The starting design was a nanobody set against a UBP-type domain-containing protein, which it touched through its CDR2 and CDR3 loops.

Target sequence: MIKADCVHVSTVREVAPRSEVCEACAREGSTSLALRVCMECGHVGCCDSSPKRHARRHFEETGHPIIIPLVENPNWRWCYIDDTYI

Starting nanobody: EVQLVESGGRLVRTGGSLRLSCAASGFTSSIKDMGWFRQAPGKEREVVAAINIRSGSTWHADFVKGRFTISRDNAKNTVYLQMNSLKPEDTAVYYCAANLIPRPGFEFDYWGQGTQVTVSS

Structure prediction before any mutation:
Amino acid sequence: MIKADCVHVSTVREVAPRSEVCEACAREGSTSLALRVCMECGHVGCCDSSPKRHARRHFEETGHPIIIPLVENPNWRWCYIDDTYI
Amino acid sequence: EVQLVESGGRLVRTGGSLRLSCAASGFTSSIKDMGWFRQAPGKEREVVAAINIRSGSTWHADFVKGRFTISRDNAKNTVYLQMNSLKPEDTAVYYCAANLIPRPGFEFDYWGQGTQVTVSS
Repeated sequence: MIKADCVHVSTVREVAPRSEVCEACAREGSTSLALRVCMECGHVGCCDSSPKRHARRHFEETGHPIIIPLVENPNWRWCYIDDTYI
Repeated sequence: EVQLVESGGRLVRTGGSLRLSCAASGFTSSIKDMGWFRQAPGKEREVVAAINIRSGSTWHADFVKGRFTISRDNAKNTVYLQMNSLKPEDTAVYYCAANLIPRPGFEFDYWGQGTQVTVSS
């Protein structure tokens, strides 16, 4: 079976994380368990195991589909549209 | 309720090969992601590989890249871990894990009981 490549990798930019924390969690007083970086704009949001899931909410609001972990171990990229690692 | 049962772990020599199987039962049509983890004595559990069940997209940790391959047989509701070029440091209990919703970060809700792999010199 030929696996389709994720076309959304074209949206990845050379961006720096815009914050060292999930700023939405800081404003709301919510807990961040792990942090994700949007590879289109540098937004930093909390992971899906965090109560507020701000990284996923950012995808839902902007359509920016590619994230990486703020910490590089293990190193991975995820596409929210394809729901898989790329 | 999803249940996962690993099999295939055994003693092998350095350089050898082994295939692990993870049979899923219960609400298997709802399983979206699966993965393999391992835990050596006295060490933390670490992710080895993951697969999106519908798309077949895979991820492999750098320490196994080129040696281990995750795969799925949809007809059998089974995922495999093909392990080649085994080293003593691959000795561990290997766990299968699954999610009903794909999500990043290797965060899995369902776990098997594990199968022991021992690699001798």

All structures and binding effects described here came from computational prediction, with nothing measured in a laboratory. Residues are numbered sequentially along each chain, not by an antibody scheme.

CDR3 made most of the contacts. Its P102 lay against target W78 and D83, R103 against target D48, and P104 among target I67, W76 and W78. The backbones of binder G105 and F106 hydrogen-bonded to target Y85, while the F106 ring met target P74, W76 and Y85. Binder E107 formed a salt bridge with target R36 and a hydrogen bond to target S49. In CDR2, W59 rested on target P74, W76 and Y85, N52 and S57 touched target T84, and N52 hydrogen-bonded to the backbone of target D83. This design was the first incumbent, the best so far on which each mutant was built.

Binding was evaluated for I101T, which was predicted to neither help nor hurt. Neither isoleucine nor the smaller, more polar threonine made steady contact with the target from this CDR3 position, which may explain the indifference. The incumbent stayed.

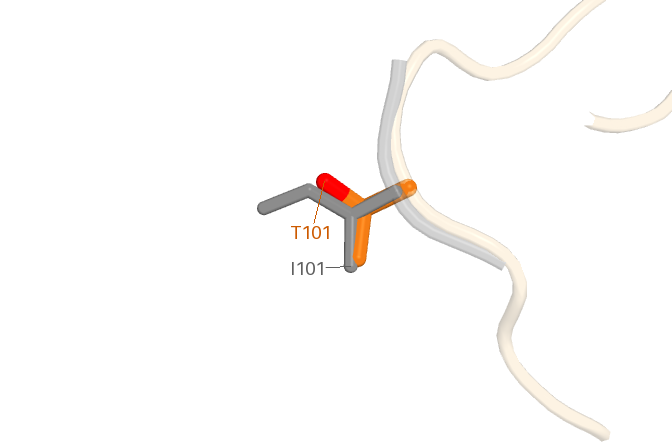
I101T, with the old side chain in gray and the new one in orange; target residues, blue in close-ups, are too distant to appear here. Dashes in these pictures mark polar contacts in a single prediction; the discussion ignores those that don't recur across predictions.

Introduced into the incumbent, D33E produced a gain in predicted binding. The CDR1 aspartate had only grazed target W78, and glutamate, with the same charge and one more methylene, brushed target Y85 as well. Extra reach may have helped, though such light contacts hardly explain the gain. D33E was carried forward.

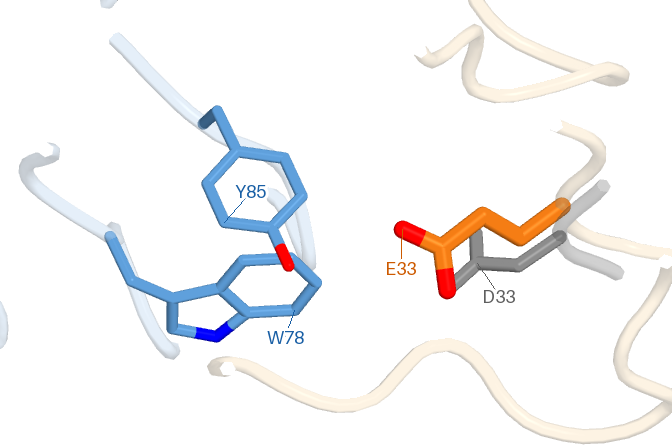
D33E beside target W78 and Y85.

P102H/P104Y seemed to diminish predicted affinity sharply. These CDR3 prolines had both touched target W78, with P104 also nestled against target I67 and W76, and without them the nanobody could not be placed with confidence. The larger rings may have crowded the site, or the loop may have lost useful stiffness. Neither change could be blamed alone, and both were dropped.

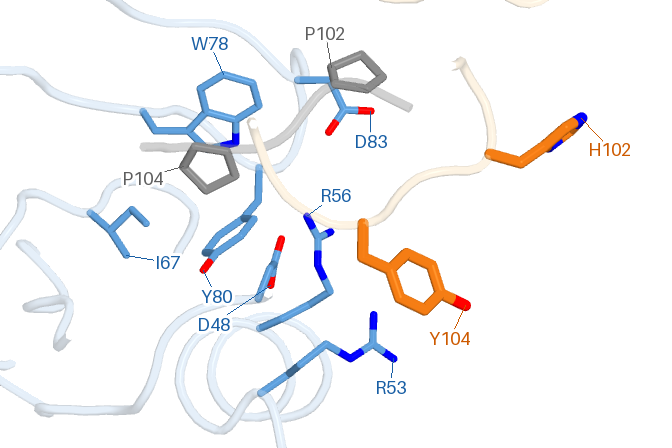
P102H/P104Y laid onto the earlier design's pose, with target residues including D48, I67, W78 and D83.

When S55N/P104T was evaluated, it badly hurt modelled binding. S55 in CDR2 had no lasting target contact, whereas binder P104 had sat against both target tryptophans. No reliable pose emerged. Putting a polar threonine on that hydrophobic patch was the likelier cause, although this pair did not isolate it.

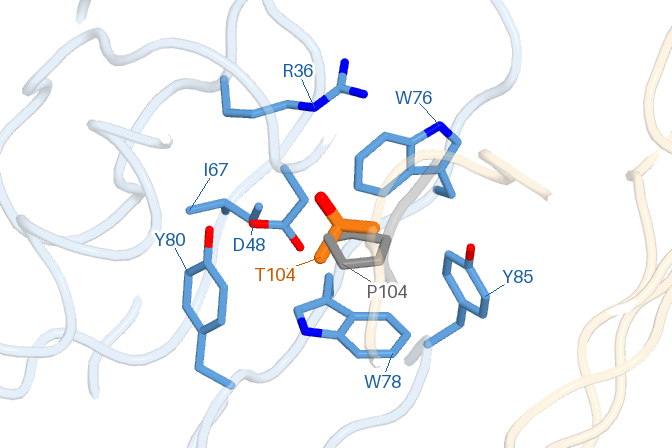
P104T among target I67, W76, W78 and their neighbours.

Placed in the incumbent, G105L produced a large loss in computed binding. This CDR3 glycine had brought its backbone close enough to hydrogen-bond with target Y85, and the leucine mutant had no convincing placement. Glycine takes little room and adopts backbone angles that other residues resist, and either property could have mattered.

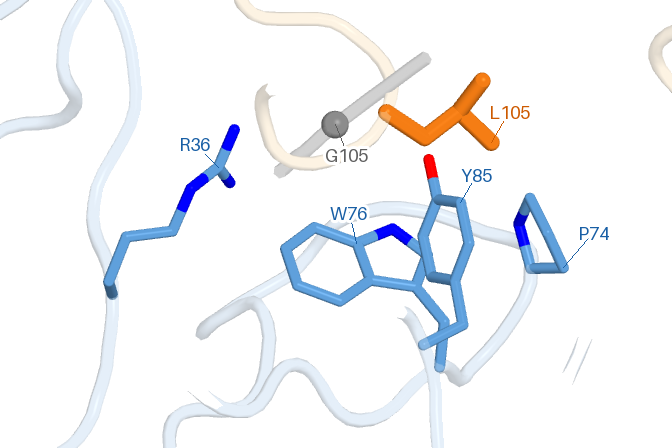
G105L with target R36, P74, W76 and Y85.

W59Y/F106L appeared to weaken predicted affinity severely. In the incumbent, W59 of CDR2 and F106 of CDR3 both leaned on target P74 and Y85, while the mutant's position was uncertain. Broad aromatic faces pack well against proline and tyrosine rings, so shrinking both side chains plausibly removed useful surface, though their separate shares were unknown.

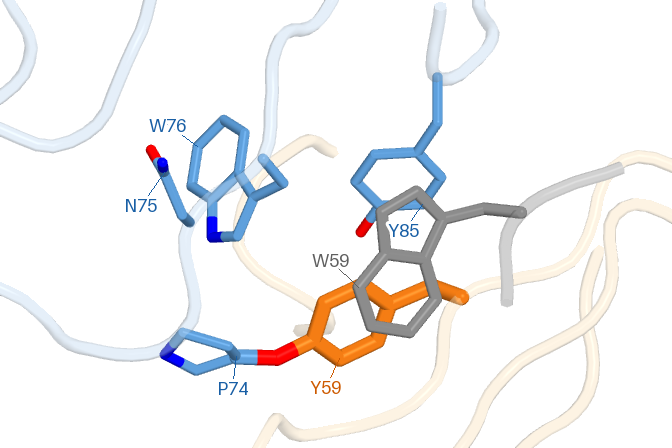
W59Y near target P74, N75, W76 and Y85.

Binding was computed for E33L/E107A, which hurt it. Leucine in CDR1 packed against target W78 more fully than glutamate had, and binder W59 picked up target W76. But alanine in CDR3 gave up the salt bridge to target R36 and the hydrogen bond to target S49. Those polar losses may have outweighed the packing, although either change could have contributed. The incumbent kept both glutamates.

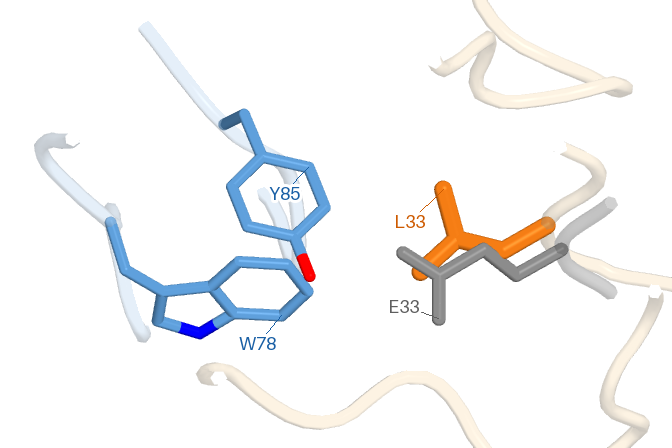
E33L next to target W78 and Y85.

Introduced together, N52Y/G105I produced a steep loss in predicted binding. Binder N52 and G105 had hydrogen-bonded to target D83 and Y85 respectively, and no trustworthy pose remained to show new contacts. The result fitted a need for glycine at 105, but the bulky tyrosine could also have played a part.

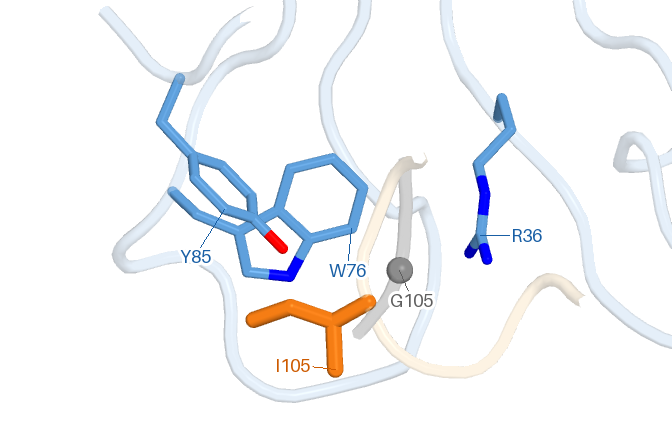
G105I with target R36, W76 and Y85.

N99D seemed to diminish modelled affinity. Neither residue at this CDR3 position held a steady contact with the target, so the contacts did not explain the loss. The added negative charge may have acted indirectly, perhaps on the shape of the loop.

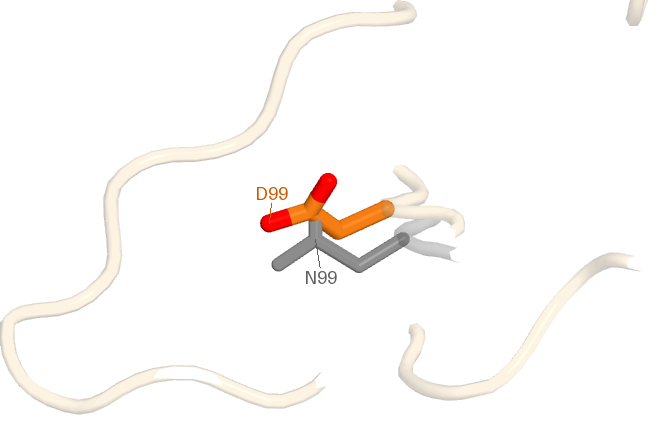
N99D, with no target residue near enough to be drawn.

Evaluation of P104R predicted great harm to binding. The compact proline had fitted against target I67, W76 and W78, whereas the arginine mutant could not be positioned reliably. A long, charged, flexible side chain was probably a poor substitute for a small, rigid ring.

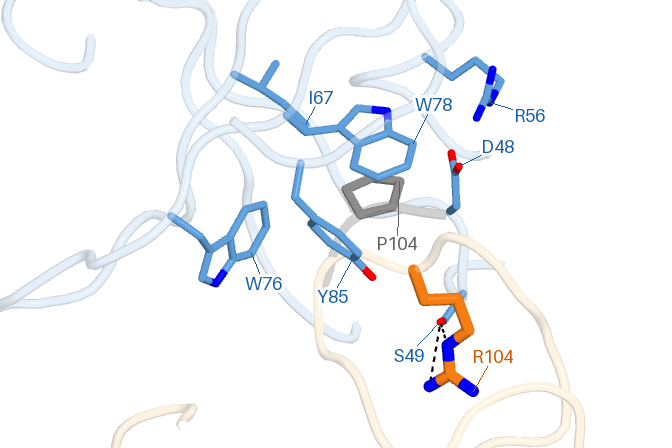
P104R amid target residues including D48, R56, I67, W76 and W78.

Built into the incumbent, N52K/P102K produced a large drop in expected binding. Binder K52 hydrogen-bonded to target T84 in place of the D83 backbone, while binder K102 took up that backbone and still touched target W78. Elsewhere, binder W59, P104 and E107 gained contacts with target W76, D48 and C47 respectively, but binder V47 and W59 lost target P74, and binder S57 lost target T84. The new hydrogen bonds apparently did not make up for a rearranged interface.

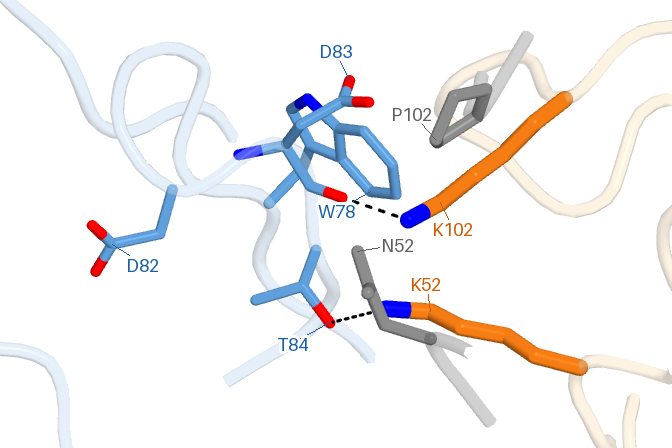
N52K/P102K with target W78, D82, D83 and T84.

G105W seemed to cut predicted affinity drastically. With the largest side chain replacing the glycine that had bonded to target Y85, there was again no dependable pose. Together with leucine and isoleucine, this suggested that the loop could not accommodate bulk here.

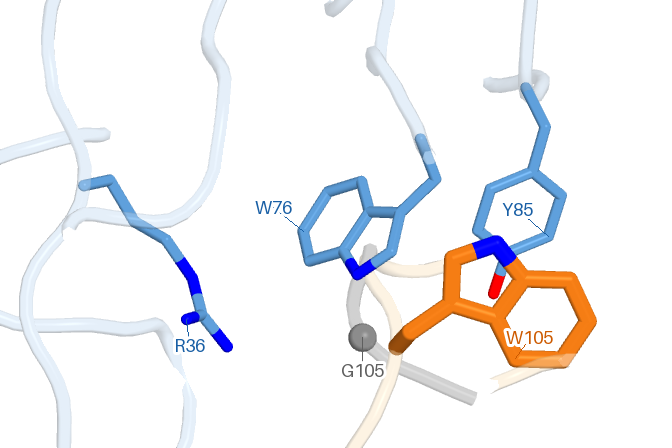
G105W beside target R36, W76 and Y85.

Binding was modelled for N52D, which made little difference. Aspartate lost the hydrogen bond to the target D83 backbone and only skimmed that residue and target T84. Binder V47 and W59 left target P74 and binder S57 left target T84, but W59 gained a hydrogen bond to the backbone of target N75, perhaps in compensation. The asparagine's bond looked dispensable, though the incumbent stood.

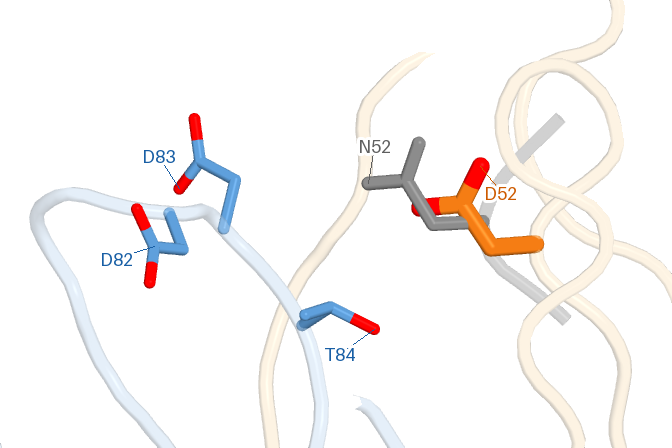
N52D near target D82, D83 and T84.

Introduced into the incumbent, P104M produced a heavy loss in predicted binding. Methionine might have suited the proline's partners, target I67, W76 and W78, yet the mutant found no clear placement. Hydrophobicity alone was apparently insufficient, pointing to proline's shape or its restraint on the backbone.

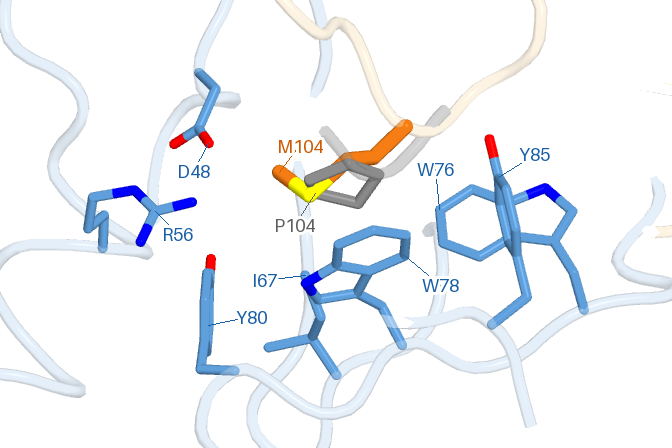
P104M among target I67, W76, W78 and surrounding residues.

P102W seemed to enhance computed affinity. Tryptophan kept the proline's packing against target W78 and D83 and added a hydrogen bond to D83. Binder P104 gained a backbone hydrogen bond to target R36 while losing target I67, and binder S57 eased away from target T84. A broad ring carrying a hydrogen-bond donor plausibly suited this mixed aromatic and acidic patch. P102W joined D33E in the incumbent.

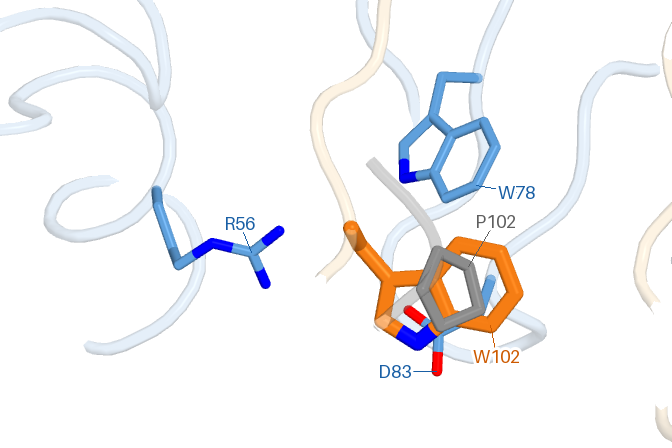
P102W with target R56, W78 and D83.

Binding was evaluated for E33L alone, which was predicted to hurt it greatly. The CDR1 glutamate had touched target W78 and Y85 only lightly, yet leucine left the pose unresolved, a loss those contacts did not explain. Leucine had packed on target W78 in the earlier double mutant, so its effect may have depended on other binder residues, which now included W102. The result also warned against blaming E107A alone for that earlier loss.

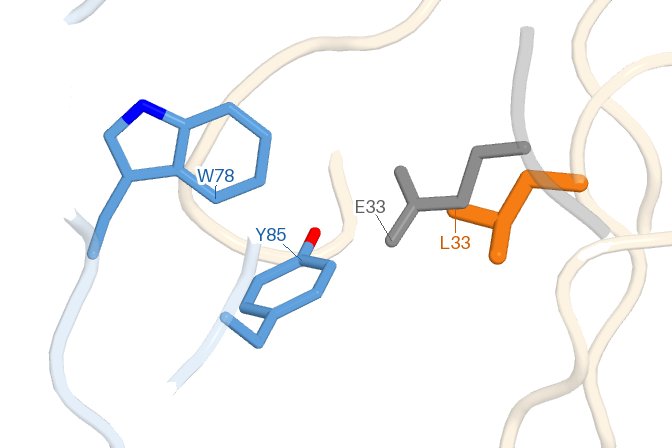
E33L alongside target W78 and Y85.

Added to the incumbent, S57I produced no net change in predicted binding. The CDR2 serine had just reached target T84, whereas isoleucine packed against target K3, A4 and T84. Binder T58 also formed a backbone hydrogen bond with target I2, and binder H60 met target M1. Most of these contacts involved the target's N-terminus, which may have been too mobile to offer much. The change was not kept.

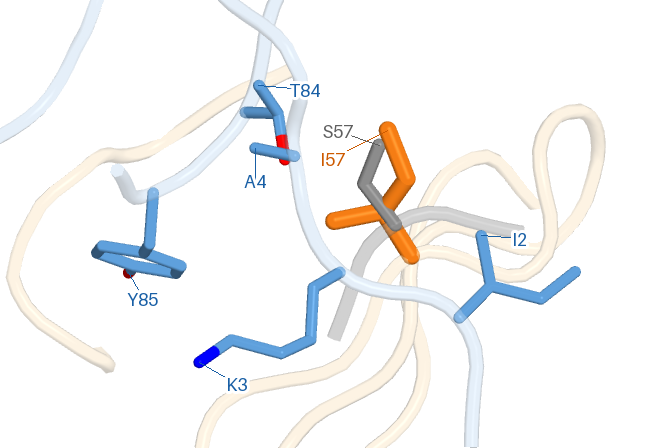
S57I with target I2, K3, A4, T84 and Y85.

N52M/I101R appeared to enhance modelled affinity. In CDR2, methionine traded the hydrogen bond to target D83 for packing against target W78, T84 and Y85. In CDR3, arginine hydrogen-bonded to the backbone of target D48 from a position that had lacked steady contact. Flexible methionine can mould itself to aromatic rings, and arginine can reach a distant carbonyl, so either or both could have helped. The pair was carried forward.

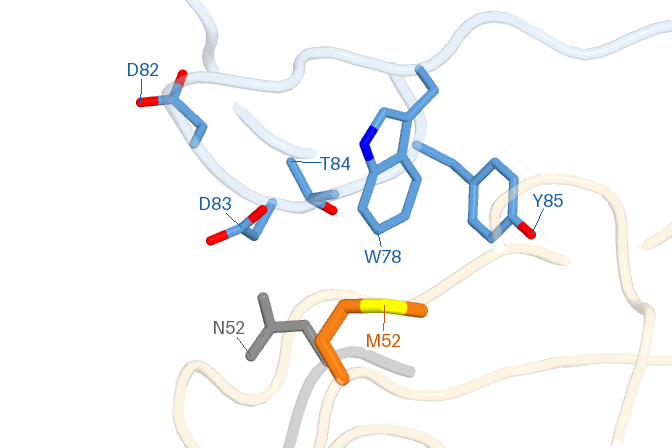
N52M with target W78, D82, D83, T84 and Y85.

The best design overall was D33E/N52M/I101R/P102W. It was predicted to bind far better than the start, with moderate confidence in its modelled interface.

Final nanobody: EVQLVESGGRLVRTGGSLRLSCAASGFTSSIKEMGWFRQAPGKEREVVAAIMIRSGSTWHADFVKGRFTISRDNAKNTVYLQMNSLKPEDTAVYYCAANLRWRPGFEFDYWGQGTQVTVSS

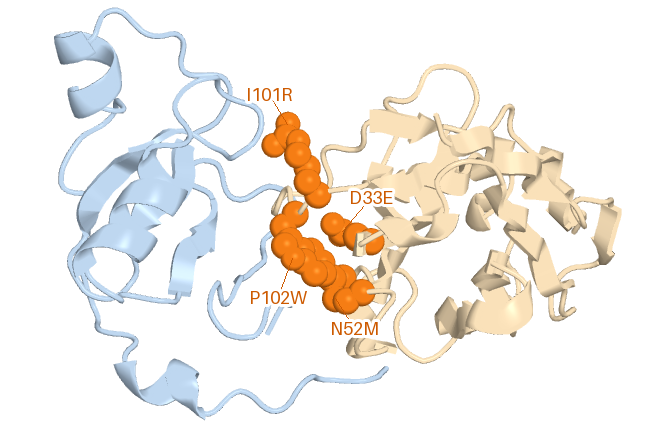
The whole final complex, with the target in pale blue, the binder in pale orange and the side chains changed from the start as orange spheres.

The predictions favored a binder that covered target P74, W76, W78 and Y85 with closely fitting hydrophobic groups. At its centre were proline at binder position 104 and glycine at 105, supported by the aromatic W59 and F106 and by backbone hydrogen bonds to target Y85. Around that core, they favored tryptophan at binder position 102 to meet target W78 and D83, glutamate at binder position 33, and binder M52 and R101 as a pair. Binder E107 supplied the polar link to target R36 and S49, though its worth was never isolated.

The predictions argued against replacing binder P104, adding bulk at G105, or putting leucine at 33 or aspartate at 99. They also disfavored shrinking W59 and F106 together, and placing lysines at both 52 and 102. Extra contact with the target's N-terminus brought no predicted benefit, so the favored approach was to preserve the proline and glycine of CDR3 and improve the fit around them.